# Designing a minibinder against a bacterial inorganic diphosphatase

The target, a bacterial inorganic diphosphatase: MLKVDRVLYSSLHYPGDYGFIPQTFCDDGDPLDILVMLNEPTFSGCLIEARPIGVFRMLDRDVPDAKILAVPARDPIFAGYHALGDIPQHFLKEVEHFFQVYKDLEGIRVKPIGWEDAPAAQSEIKRAVALYRERFGAPAS

The starting minibinder, 64 residues long: QLYVTVFAVNMKEMSKEDFKKLKKLVRDHPNFVKKFKAYYGKGLTFEEIEEAVEELDEEEEEEQ

Folding the sequences together gives this model.
Amino acid sequence: MLKVDRVLYSSLHYPGDYGFIPQTFCDDGDPLDILVMLNEPTFSGCLIEARPIGVFRMLDRDVPDAKILAVPARDPIFAGYHALGDIPQHFLKEVEHFFQVYKDLEGIRVKPIGWEDAPAAQSEIKRAVALYRERFGAPAS
Amino acid sequence: QLYVTVFAVNMKEMSKEDFKKLKKLVRDHPNFVKKFKAYYGKGLTFEEIEEAVEELDEEEEEEQ
Repeated sequence: MLKVDRVLYSSLHYPGDYGFIPQTFCDDGDPLDILVMLNEPTFSGCLIEARPIGVFRMLDRDVPDAKILAVPARDPIFAGYHALGDIPQHFLKEVEHFFQVYKDLEGIRVKPIGWEDAPAAQSEIKRAVALYRERFGAPAS
Repeated sequence: QLYVTVFAVNMKEMSKEDFKKLKKLVRDHPNFVKKFKAYYGKGLTFEEIEEAVEELDEEEEEEQ
């Protein structure tokens, strides 16, 4: 338990790899953003299979914005992580801070709304997939 | 239960400007992920990804 907390705490300077889900489309015209918790940073431009565990909602200049939190799908280190309740509260706060600071560096003020659970994250992803299909046509599988 | 494919970046290694360009690039090329899995499967720089997309455009034109 201490090693797990130590690893998660150490990665909170960089709480994981930030990226997006290809073939998704949001109201802001971009793919849906996602943070994947990792034990060690990866290379940029990696494709990672991930399992969503939550969604953080905020307002970006009064426009709804959502960020997915996920874990690597088949990494034994994260096998027990299924829901936000499995995540130390201090890590969730660091992730919130990261999402807000990331926007603030662009001069964009955001208003946090809060976390929603894994089913809500799945619904957000499905909606973003549907919007993509509507705008760009159905992706090959 | 839901698994998703994530195009992940290390924010220490990629500028915010390049990340924004990358998102639009992959958005506009729906077959990129399928071909990327087939050909690359490793981390790439933004420049290498741009080159891979150009190759995809050339292949798609030839296939038409």

The binder's strand, residues 4 to 9, hydrogen-bonds through its backbone to two stretches of the target, Y18 to F20 and G45 to A50. Its first helix lies across target F20 and reaches the target's acidic D30, D33 and E106. Its second helix and the following loop sit beside target S44 to L47.

Nothing here is measured: all structures and outcomes come from a structure prediction model. Each mutant is built on the template, meaning the best design so far. Mutations are always in the binder, and target residues are labelled as such.

## The strand and the first helix

Q: What do L2E, F7D and K37Q do to the starting design?

A: The mutant is far inferior by the score, and the model cannot place it reliably. F7 normally rests against target F20, P22, G45 and L47, so burying an aspartate there is a likely cause. The changes at loop residue 2 and in the second helix could also contribute.

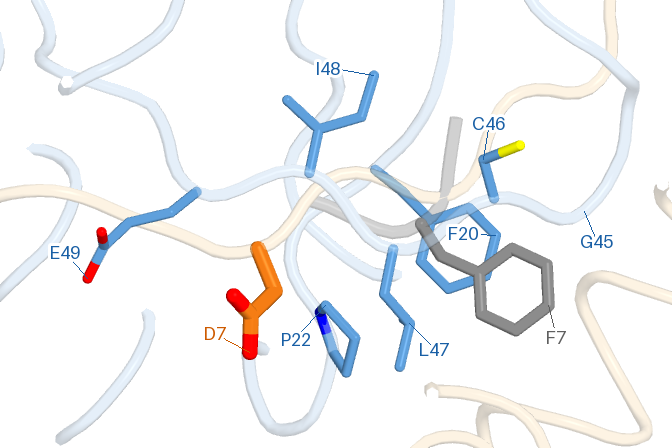
F7D, overlaid on the earlier pose near target F20, P22 and L47, with the old side chain gray, the new one orange and target residues blue. Each close-up shows one of several predicted models, with close polar atoms joined by dashes; the discussion ignores those that don't recur across predictions.

Q: How does the pair E13F and K23I fare?

A: It is predicted to bind far more weakly, with no dependable pose. Loop residue E13 only grazes target S44, whereas K23 forms salt bridges from the first helix to target D30 and D33. Isoleucine cannot, making K23I the stronger suspect.

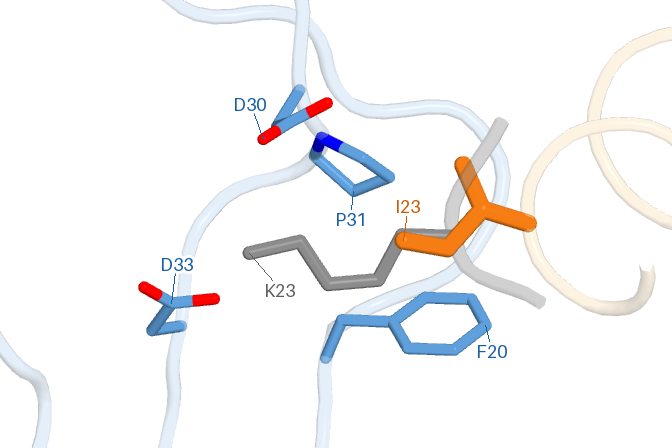
K23I beside target F20, D30, P31 and D33.

Q: What happens with F7L and L44A?

A: This mutant is predicted to bind more tightly and becomes the template. L7 gives up target P22 but keeps the other packing and the backbone bond to target F20. In the loop, A44 adds a backbone bond to target G45 alongside the one to target S44. Smaller side chains may help strand and loop settle together, though neither mutation is tested alone.

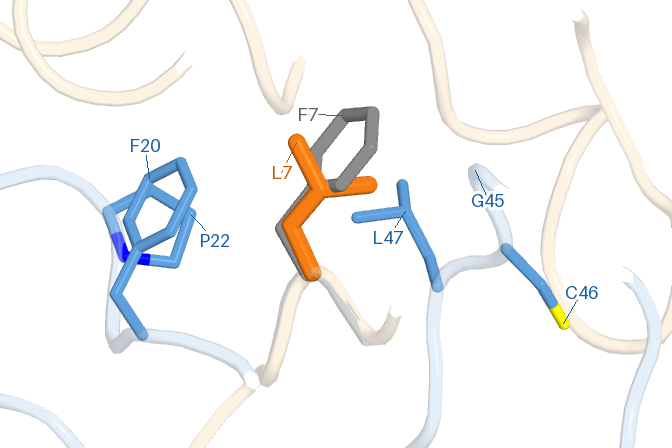
F7L among target F20, P22, G45 and L47.

Q: What about F19L, K20M and Y40F, all in helices?

A: They are predicted to diminish binding. F19 covers target Y18, G19, F20 and Y102, a patch that leucine hardly reaches. M20 loses the salt bridge to target E106, and F40 lets go of target L47 and I48. Any of these losses could matter.

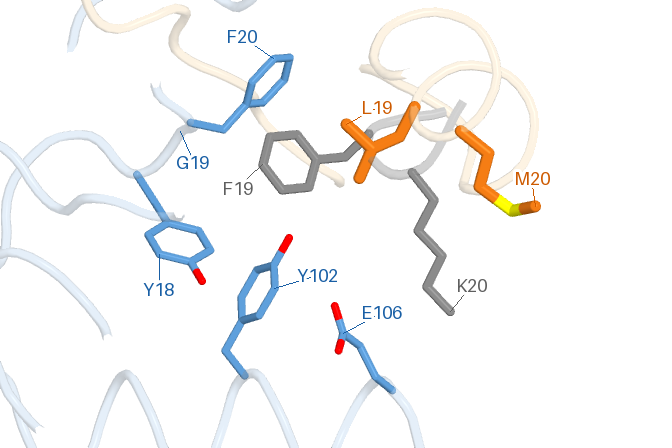
F19L and K20M near target Y18, F20, Y102 and E106.

Q: How do V6M, L7I and L22M compare with the template?

A: The result is inferior by the score. On the strand, M6 adds packing against target G19 and I48, while I7 trades target G45 for P22. Helix residue 22 still meets target F20. These contacts do not explain the decline.

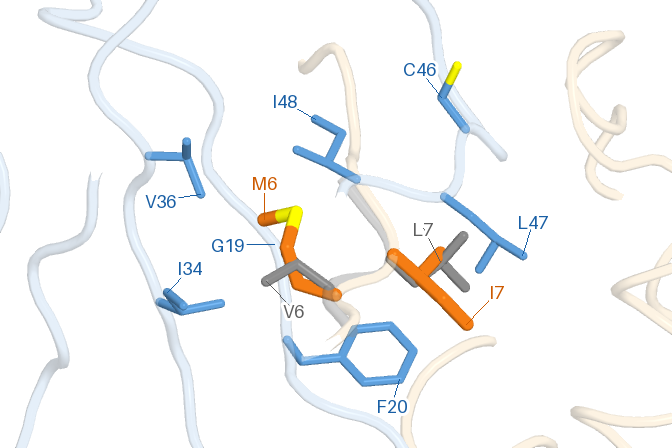
V6M and L7I with target F20, I34, V36 and L47.

Q: What follows from V6T, A8V and A44G?

A: The mutant is predicted to bind more weakly, although V8 touches more of the target than alanine does. T6 loses target V36 and brings a hydroxyl into a greasy spot. G44 loses the backbone bond to target S44, perhaps because glycine loosens the loop.

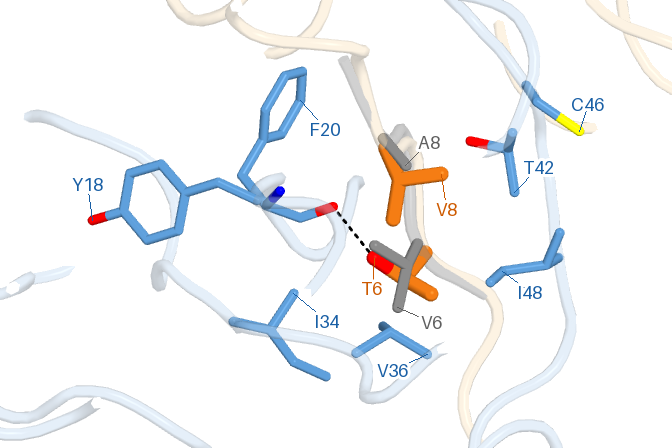
A8V and V6T near target Y18, I34, V36 and I48.

Q: What is the effect of L7E, E13D and L22M?

A: They are predicted to diminish binding sharply, and no trustworthy pose emerges. E13D and L22M are conservative, but L7E puts a charge where leucine lies against target F20 and L47. Together with F7D, this suggests that acids suit position 7 poorly.

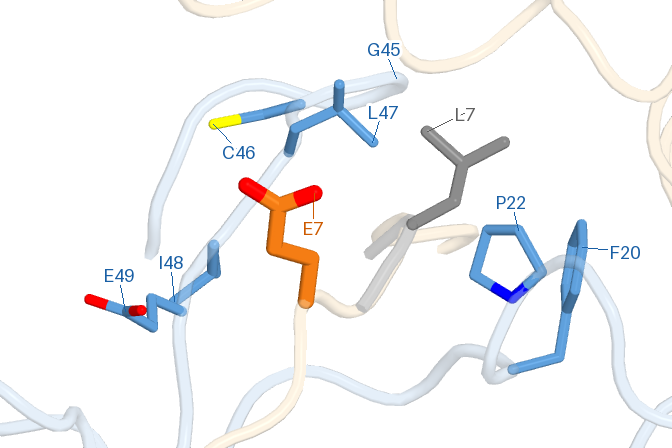
L7E, overlaid on the earlier pose, near target F20, P22 and L47.

## The ends of the strand and the loops

Q: How does the binder respond to V4P and K42E?

A: It is inferior by the score. P4 keeps the backbone bond to target A50 while shifting its packing from there to target P52, and E42 gains a backbone bond to target L47. However, A8 loses its bond to target G45, so proline's rigid ring may be disturbing the strand.

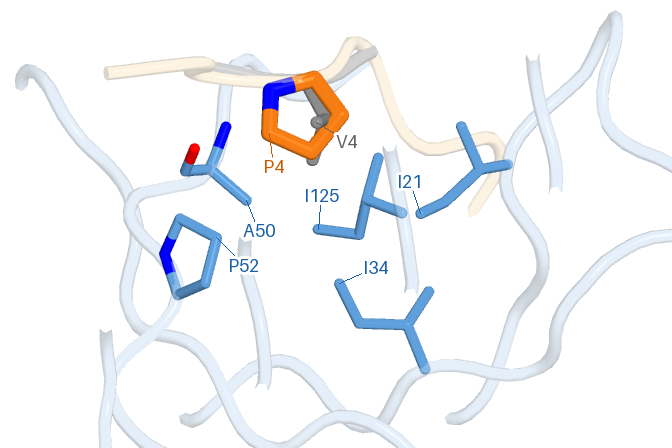
V4P among target I21, A50, P52 and I125.

Q: What do N10S, K34R and Y39F bring?

A: This mutant is predicted to bind much more weakly. Loop residue S10 preserves the backbone bond to target S44. In the second helix, positions 34 and 39 lose their hydrogen bonds to target S141 and L47, respectively, and elsewhere M11 leaves target Y18. Since Y39 bonds through its backbone, the helix may have shifted.

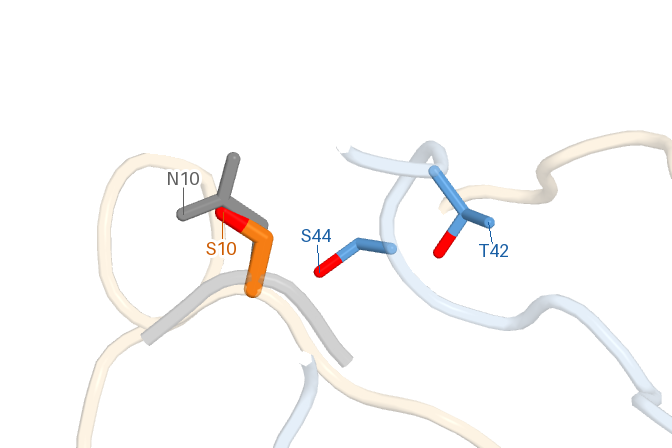
N10S beside target T42 and S44.

Q: Where do L7F, R27K and A44M lead?

A: The design is far inferior by the score and has no reliable placement. The starting design accommodates F7, so that reversal seems insufficient as a cause. Lysine may not reproduce R27's packing on target F25, P31 and F136, or methionine may unsettle the loop beside target G45.

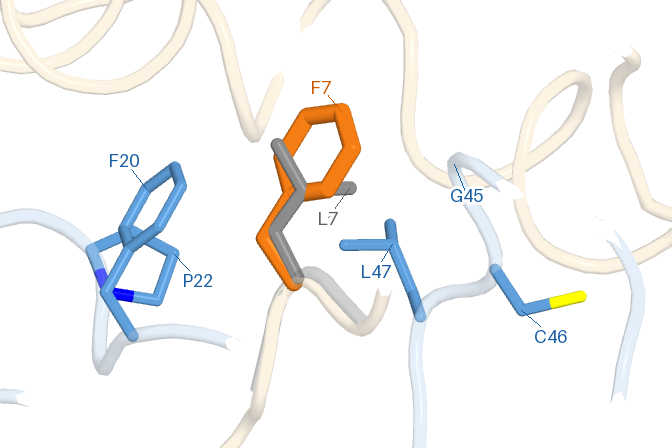
L7F near target F20, P22 and L47.

## The helices and the rim of the site

Q: What comes of K16F with G43K?

A: Predicted binding is about unchanged, and the template stays. F16 still touches target Y102, but loses lysine's hydrogen bond to it, the packing on target L105 and the salt bridge to target E106. K43 only brushes the target, while N10 gains packing on target S44. Either K16's contacts are dispensable or something compensates.

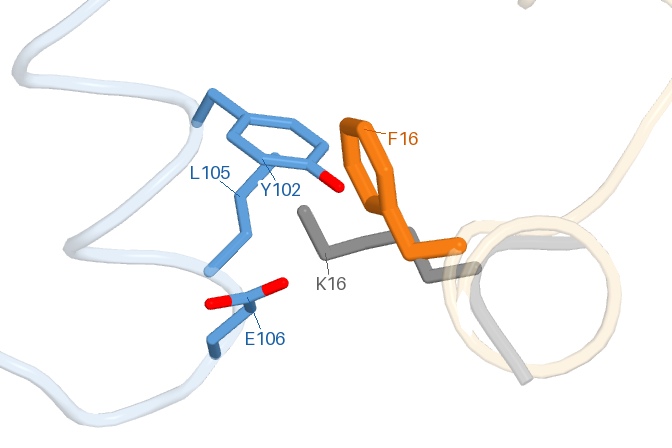
K16F beside target Y102, L105 and E106.

Q: How do L2Y, Y39F and Y40M work out?

A: They are predicted to diminish binding. Y2 extends its packing to target P52 and K126, but F39 again loses the backbone bond to target L47, and M40 drops target I48. Both mutants carrying Y39F lose ground, which argues for tyrosine without proving the case.

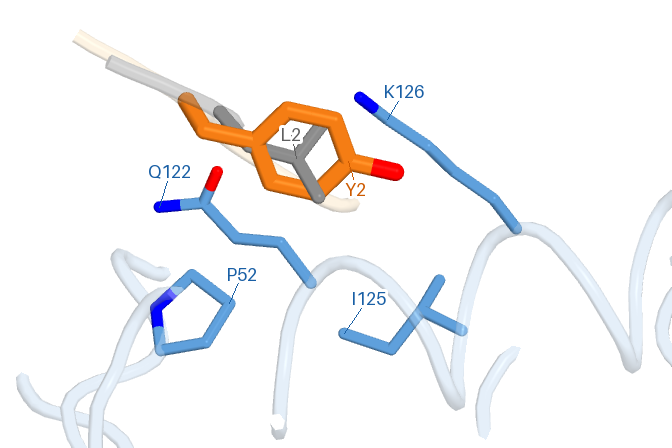
L2Y with target P52, Q122, I125 and K126.

Q: And K16E, Y40W and I49T?

A: The mutant is predicted to bind more weakly. E16 faces target E106 with a like charge, and repulsion may cost more than simply removing the salt bridge, as K16F does. W40 also moves from target L47 and I48 to G45, and third-helix residue 49 loses a faint contact with target G45.

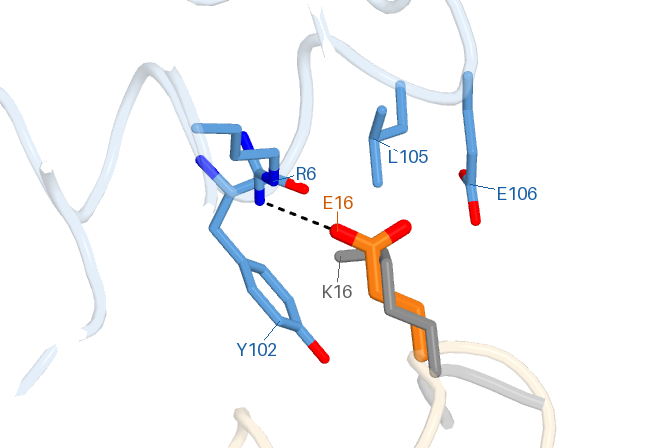
K16E near target R6, Y102, L105 and E106.

Q: What results from V9F, G43K and A52I?

A: They are predicted to boost binding, and all three enter the template. F9 keeps the strand's backbone bond to target Y18 and adds packing on target G45, where the lack of a side chain may leave room for a ring. K43 now rests on target C46, and K42 gains a backbone bond to target L47. Position 52, in the third helix, has no lasting contact before or after. The gains seem to outweigh losses such as A44's bond to target S44, but no single mutation can claim the credit.

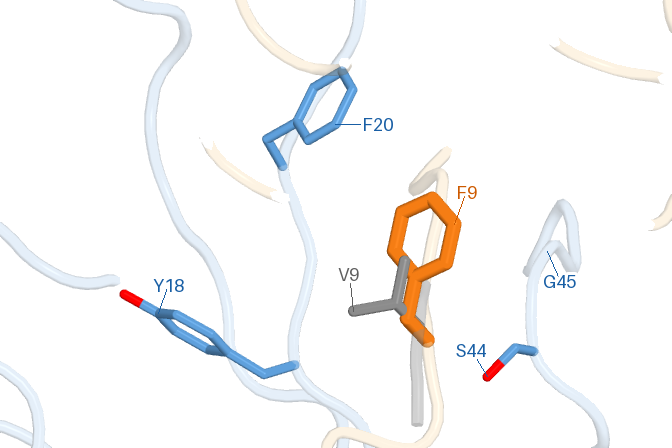
V9F beside target Y18, F20, S44 and G45.

Q: How does this template take L2K, H29F and A44T?

A: The mutant is far inferior by the score. K2 exchanges leucine's packing on target Q122 and I125 for a backbone bond to the former. Loop residue 29 still only skims target Y132, but P30 loses its packing there, and K37 leaves target L47. Lost nonpolar contact may outweigh T44's added grip on target G45.

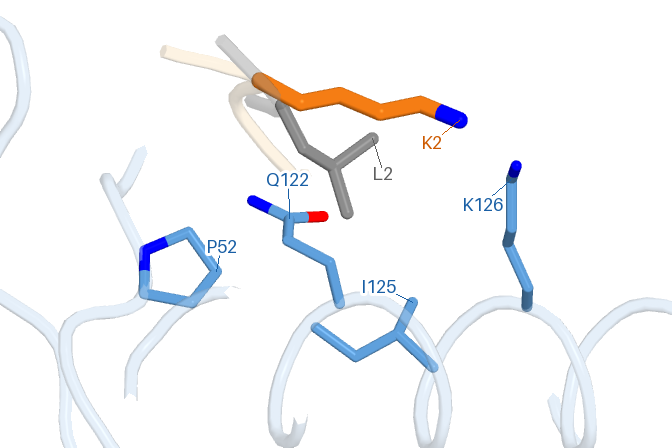
L2K near target P52, Q122, I125 and K126.

Q: What changes with E13K and R27Y?

A: The pair is predicted to diminish binding greatly. K13 gains packing on target F43. Y27 keeps arginine's packing partners but loses the hydrogen bond to the backbone of target G29, while V26 slips off target P22. Arginine's reach and hydrogen-bonding tip may matter, which would also fit the R27K mutant.

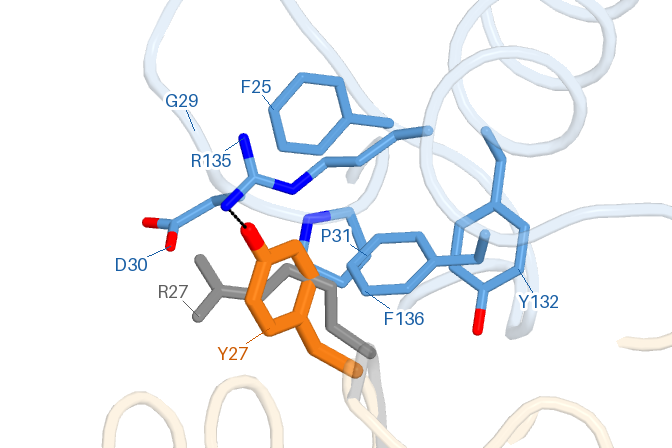
R27Y among target F25, G29, P31, Y132 and F136.

Q: What do L2T, K23I and K42R do together?

A: The design is predicted to bind far more weakly. T2 disengages from the target, and R42 loses the backbone bond to target L47. I23 still lies against target F20 and P31 but cannot pair with target D33, again suggesting that this position needs charge as well as packing.

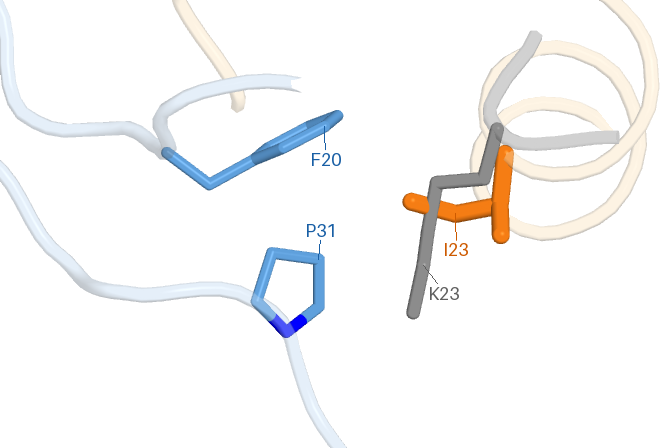
K23I near target F20 and P31, with the old binder overlaid on the new pose.

## The whole interface

The best design carries F7L, V9F, G43K, L44A and A52I. It is far superior to the start by the score, and its interface is predicted with confidence.

Its sequence: QLYVTVLAFNMKEMSKEDFKKLKKLVRDHPNFVKKFKAYYGKKATFEEIEEIVEELDEEEEEEQ

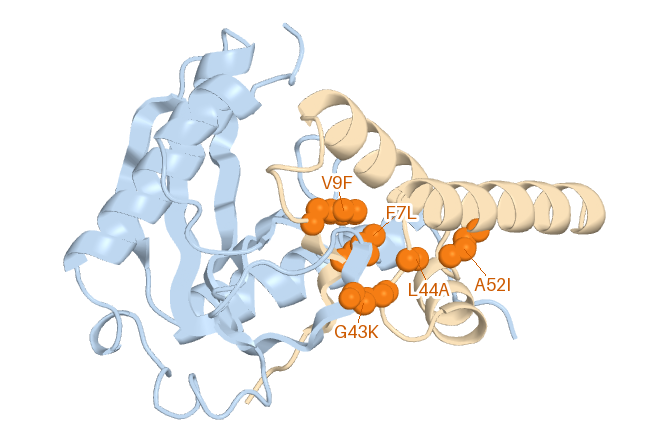
The final complex, with the target pale blue, the binder pale orange and side chains that differ from the start as orange spheres.

So what does this target want? Because mutations come in groups, preferences at single positions are inferences. The predictions favor a nonpolar strand whose backbone pairs with the target on both sides, with V4, V6, leucine at 7, a small A8 and an aromatic ring at 9. L2 extends that packing to target I125. In the loop beside target G45 to L47, they favor K42, K43 and A44, with backbone bonds doing much of the work.

Along the first helix, they favor aromatic F19 over target Y18 to F20, positive K20 and K23 facing target E106 and D33, and arginine at 27 for both packing and hydrogen bonding. Position 16 appears more forgiving, accepting lysine or phenylalanine.

The predictions disfavor acids at 7 or 16, charged or small polar residues at 2, proline at 4, and replacing K23, R27 or the tyrosines at 39 and 40. Extra contact at one position is a poor guide, since several mutants gain some and are still predicted to bind more weakly.